Redesigning a minibinder against a cyanobacterial restriction endonuclease domain

The target was a restriction endonuclease domain-containing protein from Cyanophyceae, possibly a single domain of it: MSGKSQVEVYRLEGSFYELLTPNNRNHYPIPEMGVELGIWSGIYQNVELPWLRWWDSDGNLLLSSEERAERERQRADRLAARLQELGIDPNEIM

The starting design was an 81-residue minibinder: RKIDAEGFFDLVLDDGTELVVRFPVFEPVLGSEEFKEIMKEVAELLQRRRRGGDVSDEELEKALDKFQEIQAEIILEALKQ

Here is the predicted structure of the unmutated complex.
């Protein structure tokens, strides 16, 4: 019910579990793994949900293979658009 | 504090740190042995890479693919119930 309870991470400190405080990105840093654990609210398999996902220590989402491929396609499209602005046919140099 | 073990999974990291993750919105995901196993696999890969071990981007991405697939399978099946 409460959005505050979407994910909770505890660390064992001696004989007690301590609830960790999320950072200003609402992620839980796990320095031992070099990442953050947090909710990604987006569409996966045509369903929009608060999915549990991994983020790098800078707060960038660790991408799946499909997402990486899409990002590379978008980067190529942006490069092509910039070359066309300069009067260069991107198909002649790529 | 007392933590209900149902809907939780434990991660014991290489340095002995123990973490417990609770995902109350989708508790059936945290109760899944399959989800627990992929969580452990991702955690092991990330720690190995942090130690300077030989973990390729492709190997990590495959584990992340599987992590999301298993989460979705469990959640979407639970929503049919």
């Amino acid at each position: 019910m409460s959005g505050k309870s979407q994910v909770e991470v505890y660390r064992l400190e001696g004989s007690f579990y301590e609830l960790l405080t999320p950072n200003n990105r609402n992620h839980y840093p796990i320095p031992e793994m070099g990442v953050e654990l947090g909710i990604w609210s987006g569409i996966y398999q045509n369903v929009e949900l608060p999915w549990l996902r991994w983020w790098d220590s800078d707060g960038n989402l660790l991408l799946s293979s499909e997402e990486r491929a899409e990002r590379e396609r978008q980067r190529a499209d942006r490069l092509a658009a910039r070359l066309q602005e300069l009067g260069i046919d991107p198909n002649e140099i790529m | 504090r007392k933590i209900d073990a149902e809907g939780f999974f434990d991660l014991v990291l290489d340095d002995g740190t123990e973490l417990v993750v609770r995902f109350p919105v989708f508790e059936p995901v945290l109760g899944s042995e399959e989800f627990k196993e992929i969580m452990k696999e991702v955690a092991e890969l990330l720690q190995r890479r942090r130690r300077g071990g030989d973990v390729s981007d492709e190997e990590l991405e495959k584990a992340l693919d599987k992590f999301q697939e298993i989460q979705a399978e469990i959640i979407l099946e639970a929503l049919k119930q």

The binder's second strand paired with the target's strand at E8, Y10 and L12. The following loop lay near target I39, P50 and L52, while the binder's second and third helices covered a largely hydrophobic surface including target M33, W51 and W54. All structures and binding effects here were computed, and none was measured. Below, numbered positions belong to the binder, and names such as W54 belong to the target unless marked otherwise.

Step 1 replaced I with F at position 3 and Q with L at position 47, which was predicted to leave binding about unchanged. The phenylalanine lay against Y10 and Y17, as isoleucine had, and the leucine stayed on M33 while also touching E32. Neither replacement was kept.

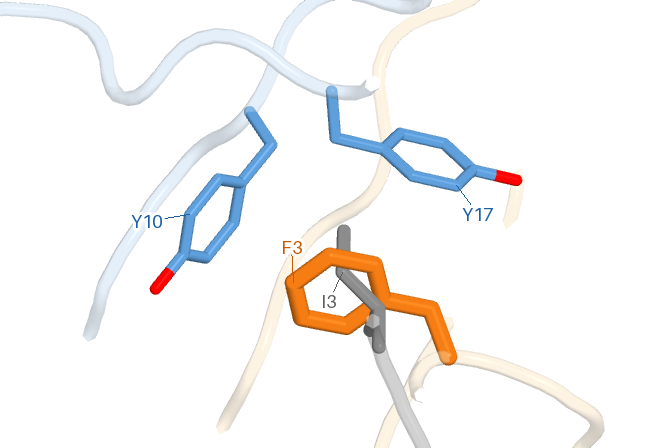
I to F at position 3 beside Y10 and Y17, with the old side chain gray, the new one orange and target residues blue. Dashes in these pictures mark polar contacts in a single prediction; some don't hold up in repeat predictions, and the text doesn't count them.

Step 2 introduced L to F at position 19, R to K at 22, A to N at 72 and L to I at 76, and predicted binding held steady. The larger ring at 19 reached V9, Y10 and L20 as well as R11 and I30, and the asparagine hydrogen-bonded to Q45. However, lysine lost the salt bridge to E8 and isoleucine drew away from V47. Gains and losses may have cancelled, and the starting design stayed.

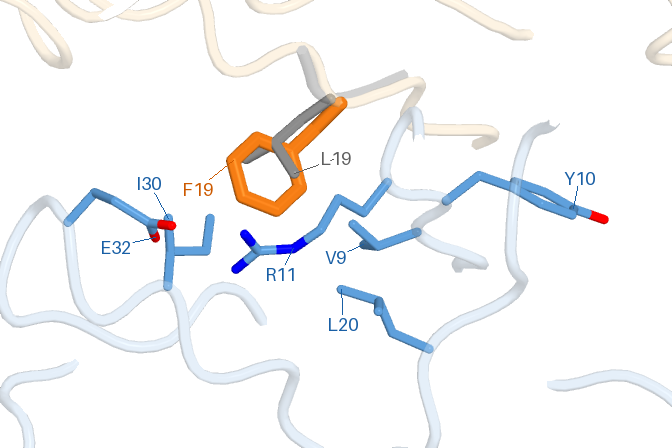
L to F at position 19, with target V9, Y10, R11, L20 and I30.

With R to Q at position 22, F to V at 23, V to L at 42 and A to M at 72 in step 3, modelled recognition of the target deteriorated. The binder shifted, and position 22 lost both its salt bridge and its backbone pairing with E8. The small valine no longer reached I39 or L52, and the leucine only grazed W54. Methionine's added contact with R53 apparently did not compensate, and the set was discarded.

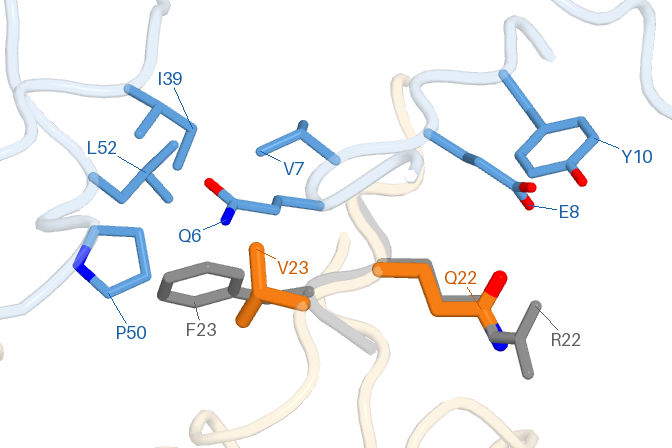
F to V at position 23 and R to Q at 22, with target Q6, E8, I39 and L52.

Step 4 evaluated L to Q at position 64 and F to L at 67, which neither helped nor hurt predicted binding. Both third-helix positions largely let go of W54, although the glutamine lay along L62, L63 and S64. The binder's L11 moved onto W54, perhaps making up the difference. The pair was not kept.

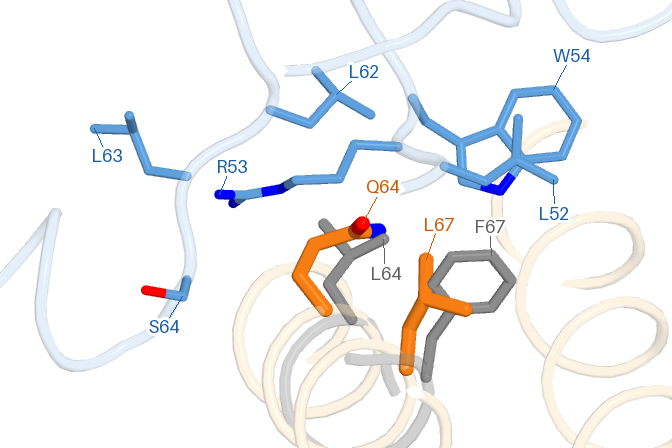
L to Q at position 64 and F to L at 67, with target L52, W54 and L62.

When the binder carried A to P at position 5 and F to Y at 23 in step 5, its predicted affinity rose. The tyrosine kept the packing on I39 and L52 and added a hydrogen bond to the backbone of P50, a natural use for its hydroxyl. Proline made no lasting contact but may have stiffened its loop, so the credit could not be assigned. This became the best design so far.

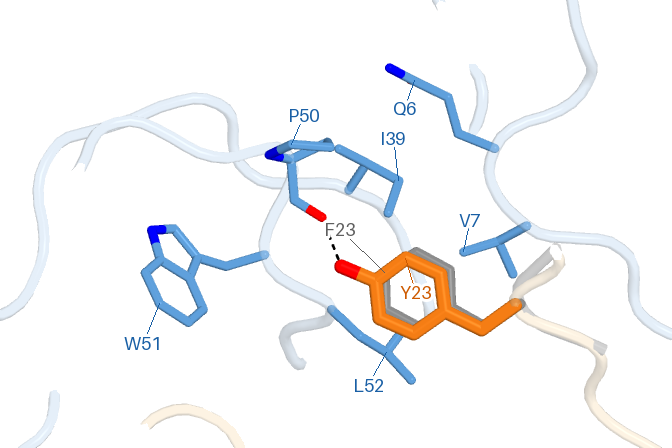
F to Y at position 23, with target I39, P50 and L52.

Step 6 tried F to I at position 8, V to P at 42, E to Q at 61 and L to R at 79, and binding was predicted to stay about level. Glutamine traded the salt bridge with R68 for hydrogen bonds to R68 and the L63 backbone, plausibly an even exchange. Proline still touched W54, while positions 8 and 79 stayed at the margins. Nothing was carried forward.

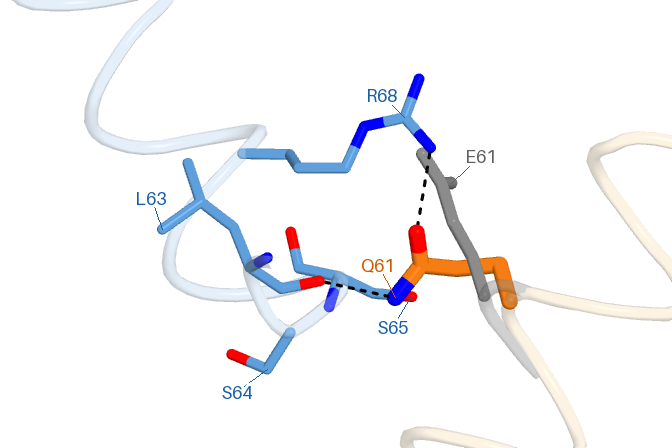
E to Q at position 61, with target L63, S65 and R68.

Introducing R to D at position 1, E to R at 18, Y to D at 23 and F to Y at 67 in step 7 gave little change in computed binding. Aspartate at 23 gave up the packing on I39 and L52 and the bond to P50, while tyrosine at 67 gained a hydrogen bond to the L52 backbone. That gain may have masked the loss. Positions 1 and 18 changed little at the interface, and the set was dropped.

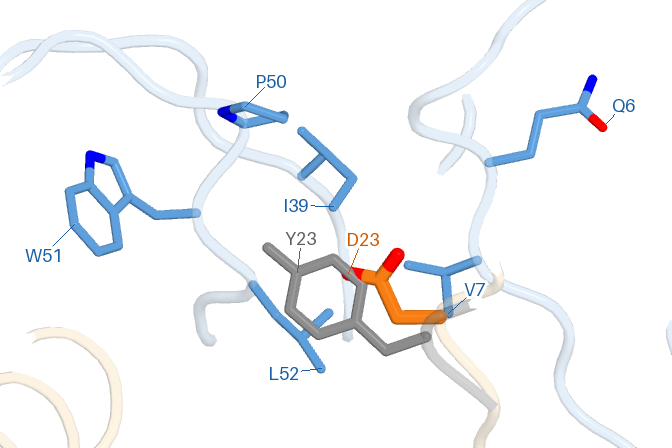
Y to D at position 23, with target I39, P50 and L52.

After F to Y at position 67 and Q to N at 68 in step 8, predicted recognition continued much as before. The tyrosine again bonded to the L52 backbone, but the shorter asparagine held only Y44 and lost R53, and the binder's L64 slipped off W54. Neither replacement was adopted.

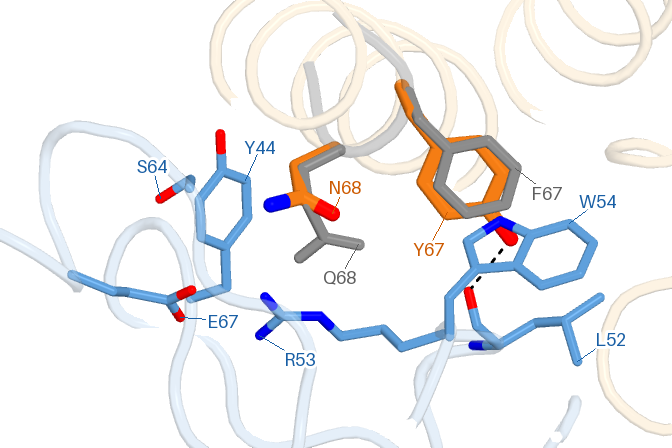
Q to N at position 68 and F to Y at 67, with target Y44, L52, R53 and W54.

Step 9 tested E to D at position 18, F to H at 26, E to T at 61 and F to L at 67, which made no clear difference to modelled binding. Aspartate added a hydrogen bond to Y17. Histidine loosened from L49 and P50, threonine lost the R68 salt bridge, and leucine only brushed W54. The contacts did not explain why these losses cost so little. The step 5 design remained the best so far.

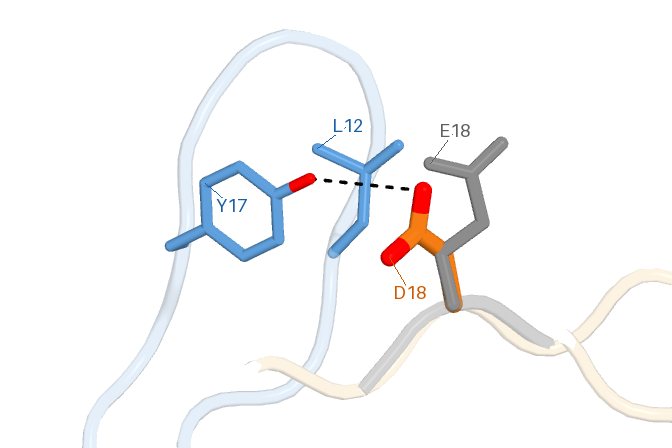
E to D at position 18, with target L12 and Y17.

With I to M at position 3, Y to F at 23, Q to F at 68 and Q to Y at 71 in step 10, expected affinity held steady. Position 23 lost its hydrogen bond but packed broadly, so that bond seemed dispensable in this combination. The new rings at 68 and 71 both lay on W51, while methionine lost Y10. None was retained.

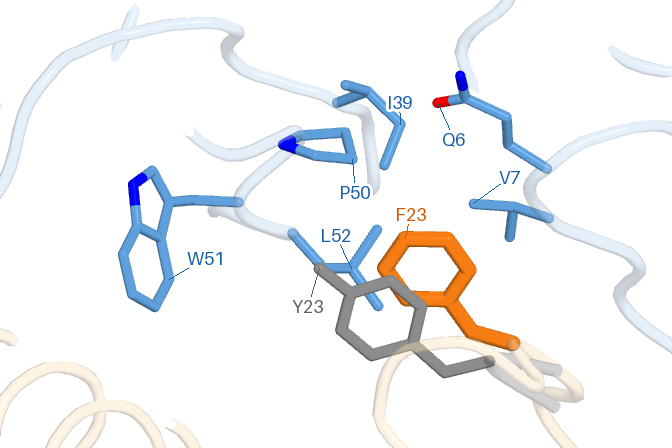
Y to F at position 23, with target Q6, V7, I39, P50 and L52.

Step 11 combined E to R at position 18, V to I at 42, Q to N at 68 and L to W at 79, and was predicted to leave binding about the same. Position 18 held L12 despite the charge reversal, as suits a pairing made through the backbone. Isoleucine stayed on W54, tryptophan reached V47 and L49, and asparagine again lost R53. These were set aside.

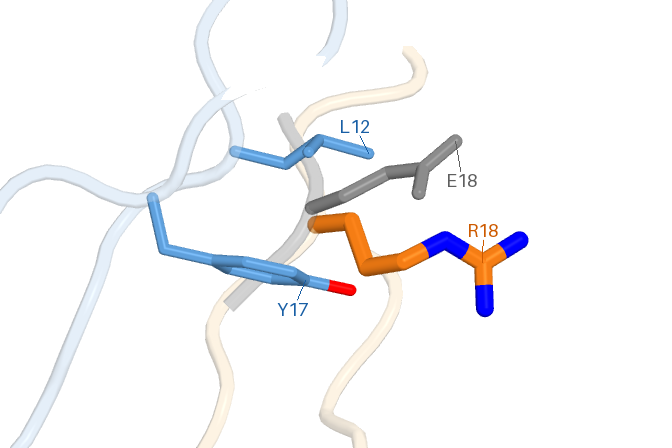
E to R at position 18, with target L12 and Y17.

Introducing R to S at position 1, V to P at 25, R to H at 50 and F to Y at 67 in step 12 gave tighter predicted binding. Serine settled against Y17, and proline lay on Q6 and P50, where valine had made no stable contact. Histidine kept the bond to the P31 backbone and extended the packing from M33 to E32 and G34. Tyrosine bonded to L52 as in steps 7 and 8, which had brought no gain, so it probably did not act alone. All four entered the best design so far.

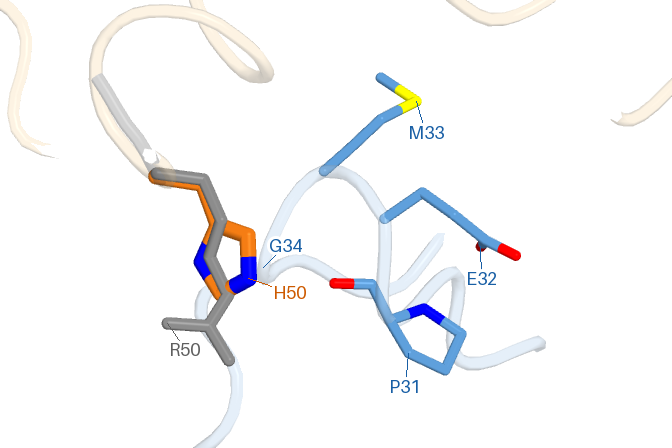
R to H at position 50, with target P31, E32, M33 and G34.

Following I to V at position 3, E to R at 18, R to K at 22 and F to V at 26 in step 13, modelled recognition was essentially unaltered. Lysine kept the backbone pairing with E8 and the positive charge, though not the salt bridge. Position 26 lost L49 and P50, position 3 moved from Y17 to Y10, and position 18 still held L12. New packing elsewhere may have offset the losses. The set was not kept.

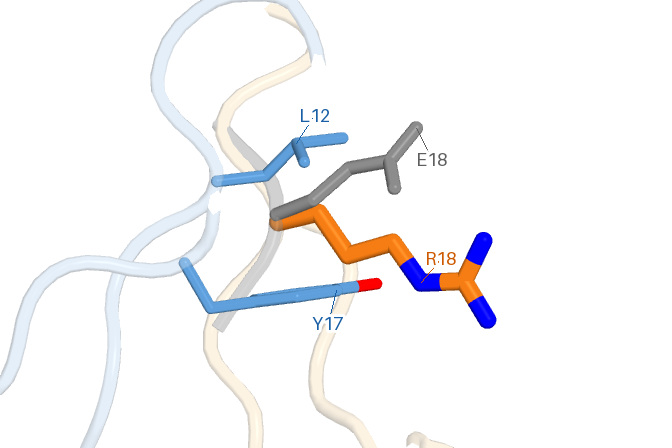
E to R at position 18, near target L12 and Y17.

Step 14 evaluated K to P at position 2 and E to R at 18, which neither raised nor lowered predicted binding appreciably. Position 2 had no settled contact either way, and arginine paired with L12 just as glutamate had. Charge at 18 seemed to matter little, and the step 12 design stayed.

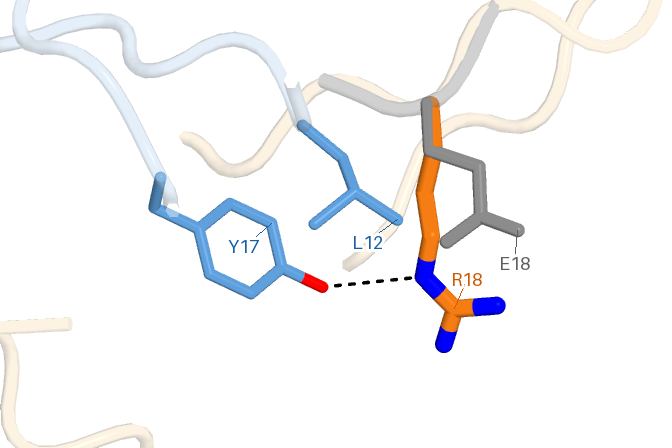
Target L12 and Y17 beside E to R at position 18.

When the binder carried V to A at position 20, K to Q at 36, D to L at 65 and L to K at 76 in step 15, its computed affinity rose. Alanine kept the strand pairing with Y10 and the contact with Y17. The binder's I3 now formed a backbone bond with Y17, and its K2 and P5 lay on F16 and Y17, perhaps because the smaller alanine made room. Leucine exchanged hydrogen bonds to S65 for packing on S64 and E66, lysine added a bond to Q45 while still touching V47, and position 36 stayed clear of the target. No replacement was isolated, and all four joined the best design so far.

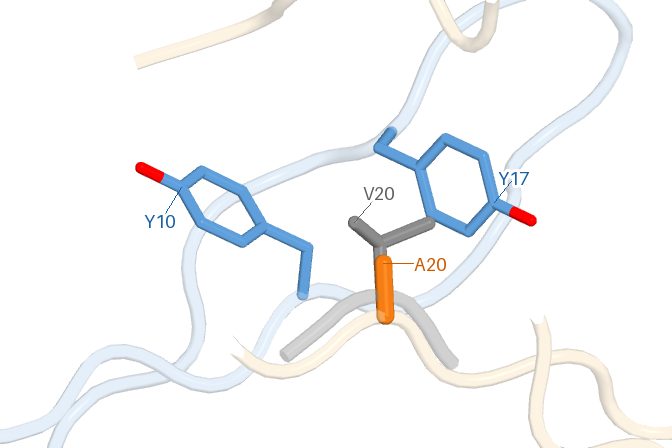
V to A at position 20, with target Y10 and Y17.

Step 16 made L to Y at position 13, R to Q at 22, Y to L at 23 and L to M at 64, and was predicted to weaken binding. Glutamine lost the E8 salt bridge, and leucine lost I39, W51 and the bonds to the P50 and L52 backbones. The binder's N-terminal contacts with F16 and Y17 also went. Position 13 traded E32 for I30 and position 64 kept its partners, so the damage more likely came from 22 and 23. The set was discarded.

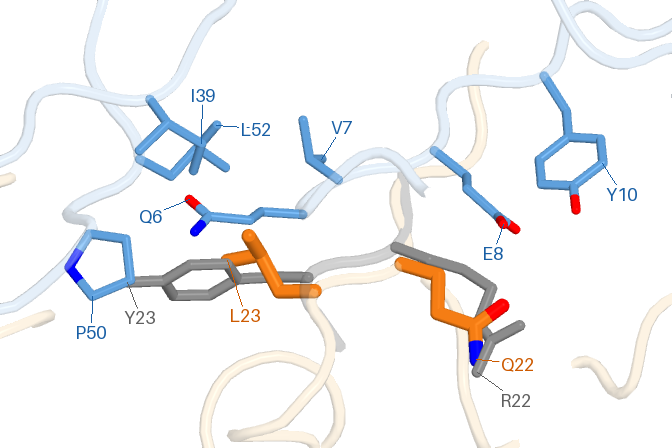
Y to L at position 23 and R to Q at 22, with target E8, I39, P50 and L52.

Introducing P to S at position 5, R to M at 22, H to V at 50 and L to V at 65 in step 17 gave looser predicted binding. Methionine still lay on Y10 but could not form the salt bridge with E8. Valine at 50 had no side-chain donor for the P31 backbone, serine left Y17, and position 65 lost E66. Any of these could have contributed, and none was kept.

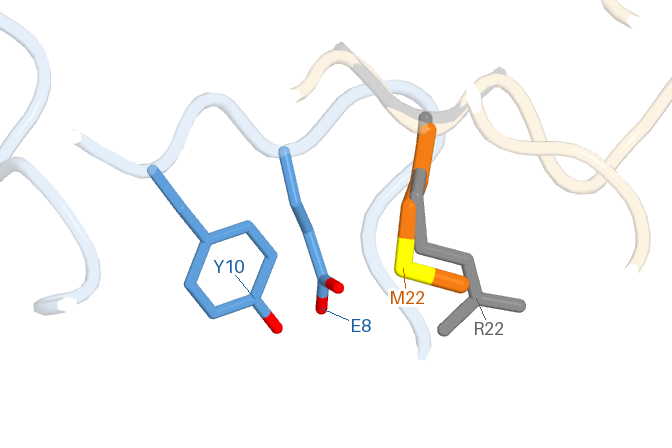
R to M at position 22, with target E8 and Y10.

With L to D at position 64 and Y to H at 67 in step 18, modelled recognition deteriorated sharply. Aspartate formed a salt bridge with R53 and histidine kept the bond to the L52 backbone, but both left W54, and the packing on L62 and L52 went too. Step 4 had tolerated weaker W54 contact with uncharged residues, so placing a charge beside this hydrophobic patch was a plausible cause. Both were rejected.

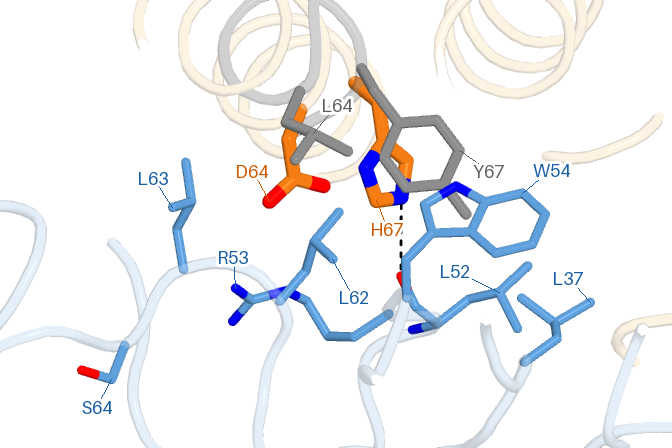
L to D at position 64 and Y to H at 67, with target L52, R53, W54 and L62.

The best design overall came from step 15 and held the replacements from steps 5, 12 and 15. It was predicted to bind far better than the start, with a confidently modelled interface: SKIDPEGFFDLVLDDGTELAVRYPPFEPVLGSEEFQEIMKEVAELLQRRHRGGDVSDEELEKALLKYQEIQAEIIKEALKQ

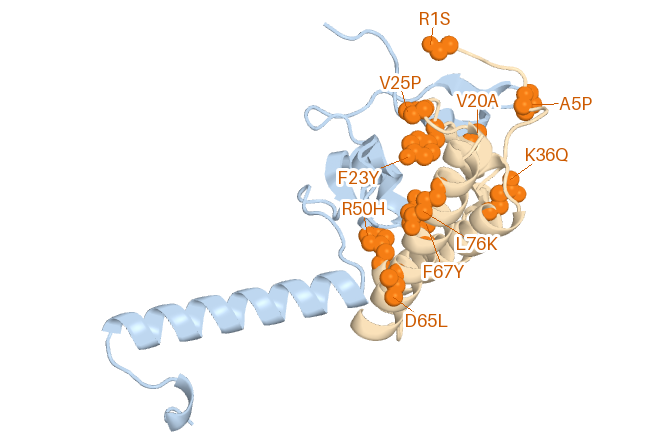
The final complex, with the target pale blue, the binder pale orange and side chains that differ from the start as orange spheres.

The predictions favored a binder that paired with the target's strand through positions 18, 20 and 22. Position 18 accepted either charge, and a small residue at 20 accompanied closer N-terminal contact with Y17. Position 22 seemed to want a positive side chain facing E8, since every design with a neutral one fared worse, though always alongside other replacements. The loop was best served by tyrosine at 23, against I39, P50 and L52, with proline at 25. Small aliphatic residues at 23 appeared only in designs predicted to be weaker.

On the helices, the predictions favored hydrophobic cover for M33, W51 and W54 from positions such as 39, 42, 46, 64, 67 and 75, together with side chains that could hydrogen-bond to exposed target backbone: histidine at 50 for P31, and tyrosine at 67 and glutamine at 71 for L52. The combination most clearly to avoid was aspartate at 64 with histidine at 67, which traded packing on W54 for a salt bridge.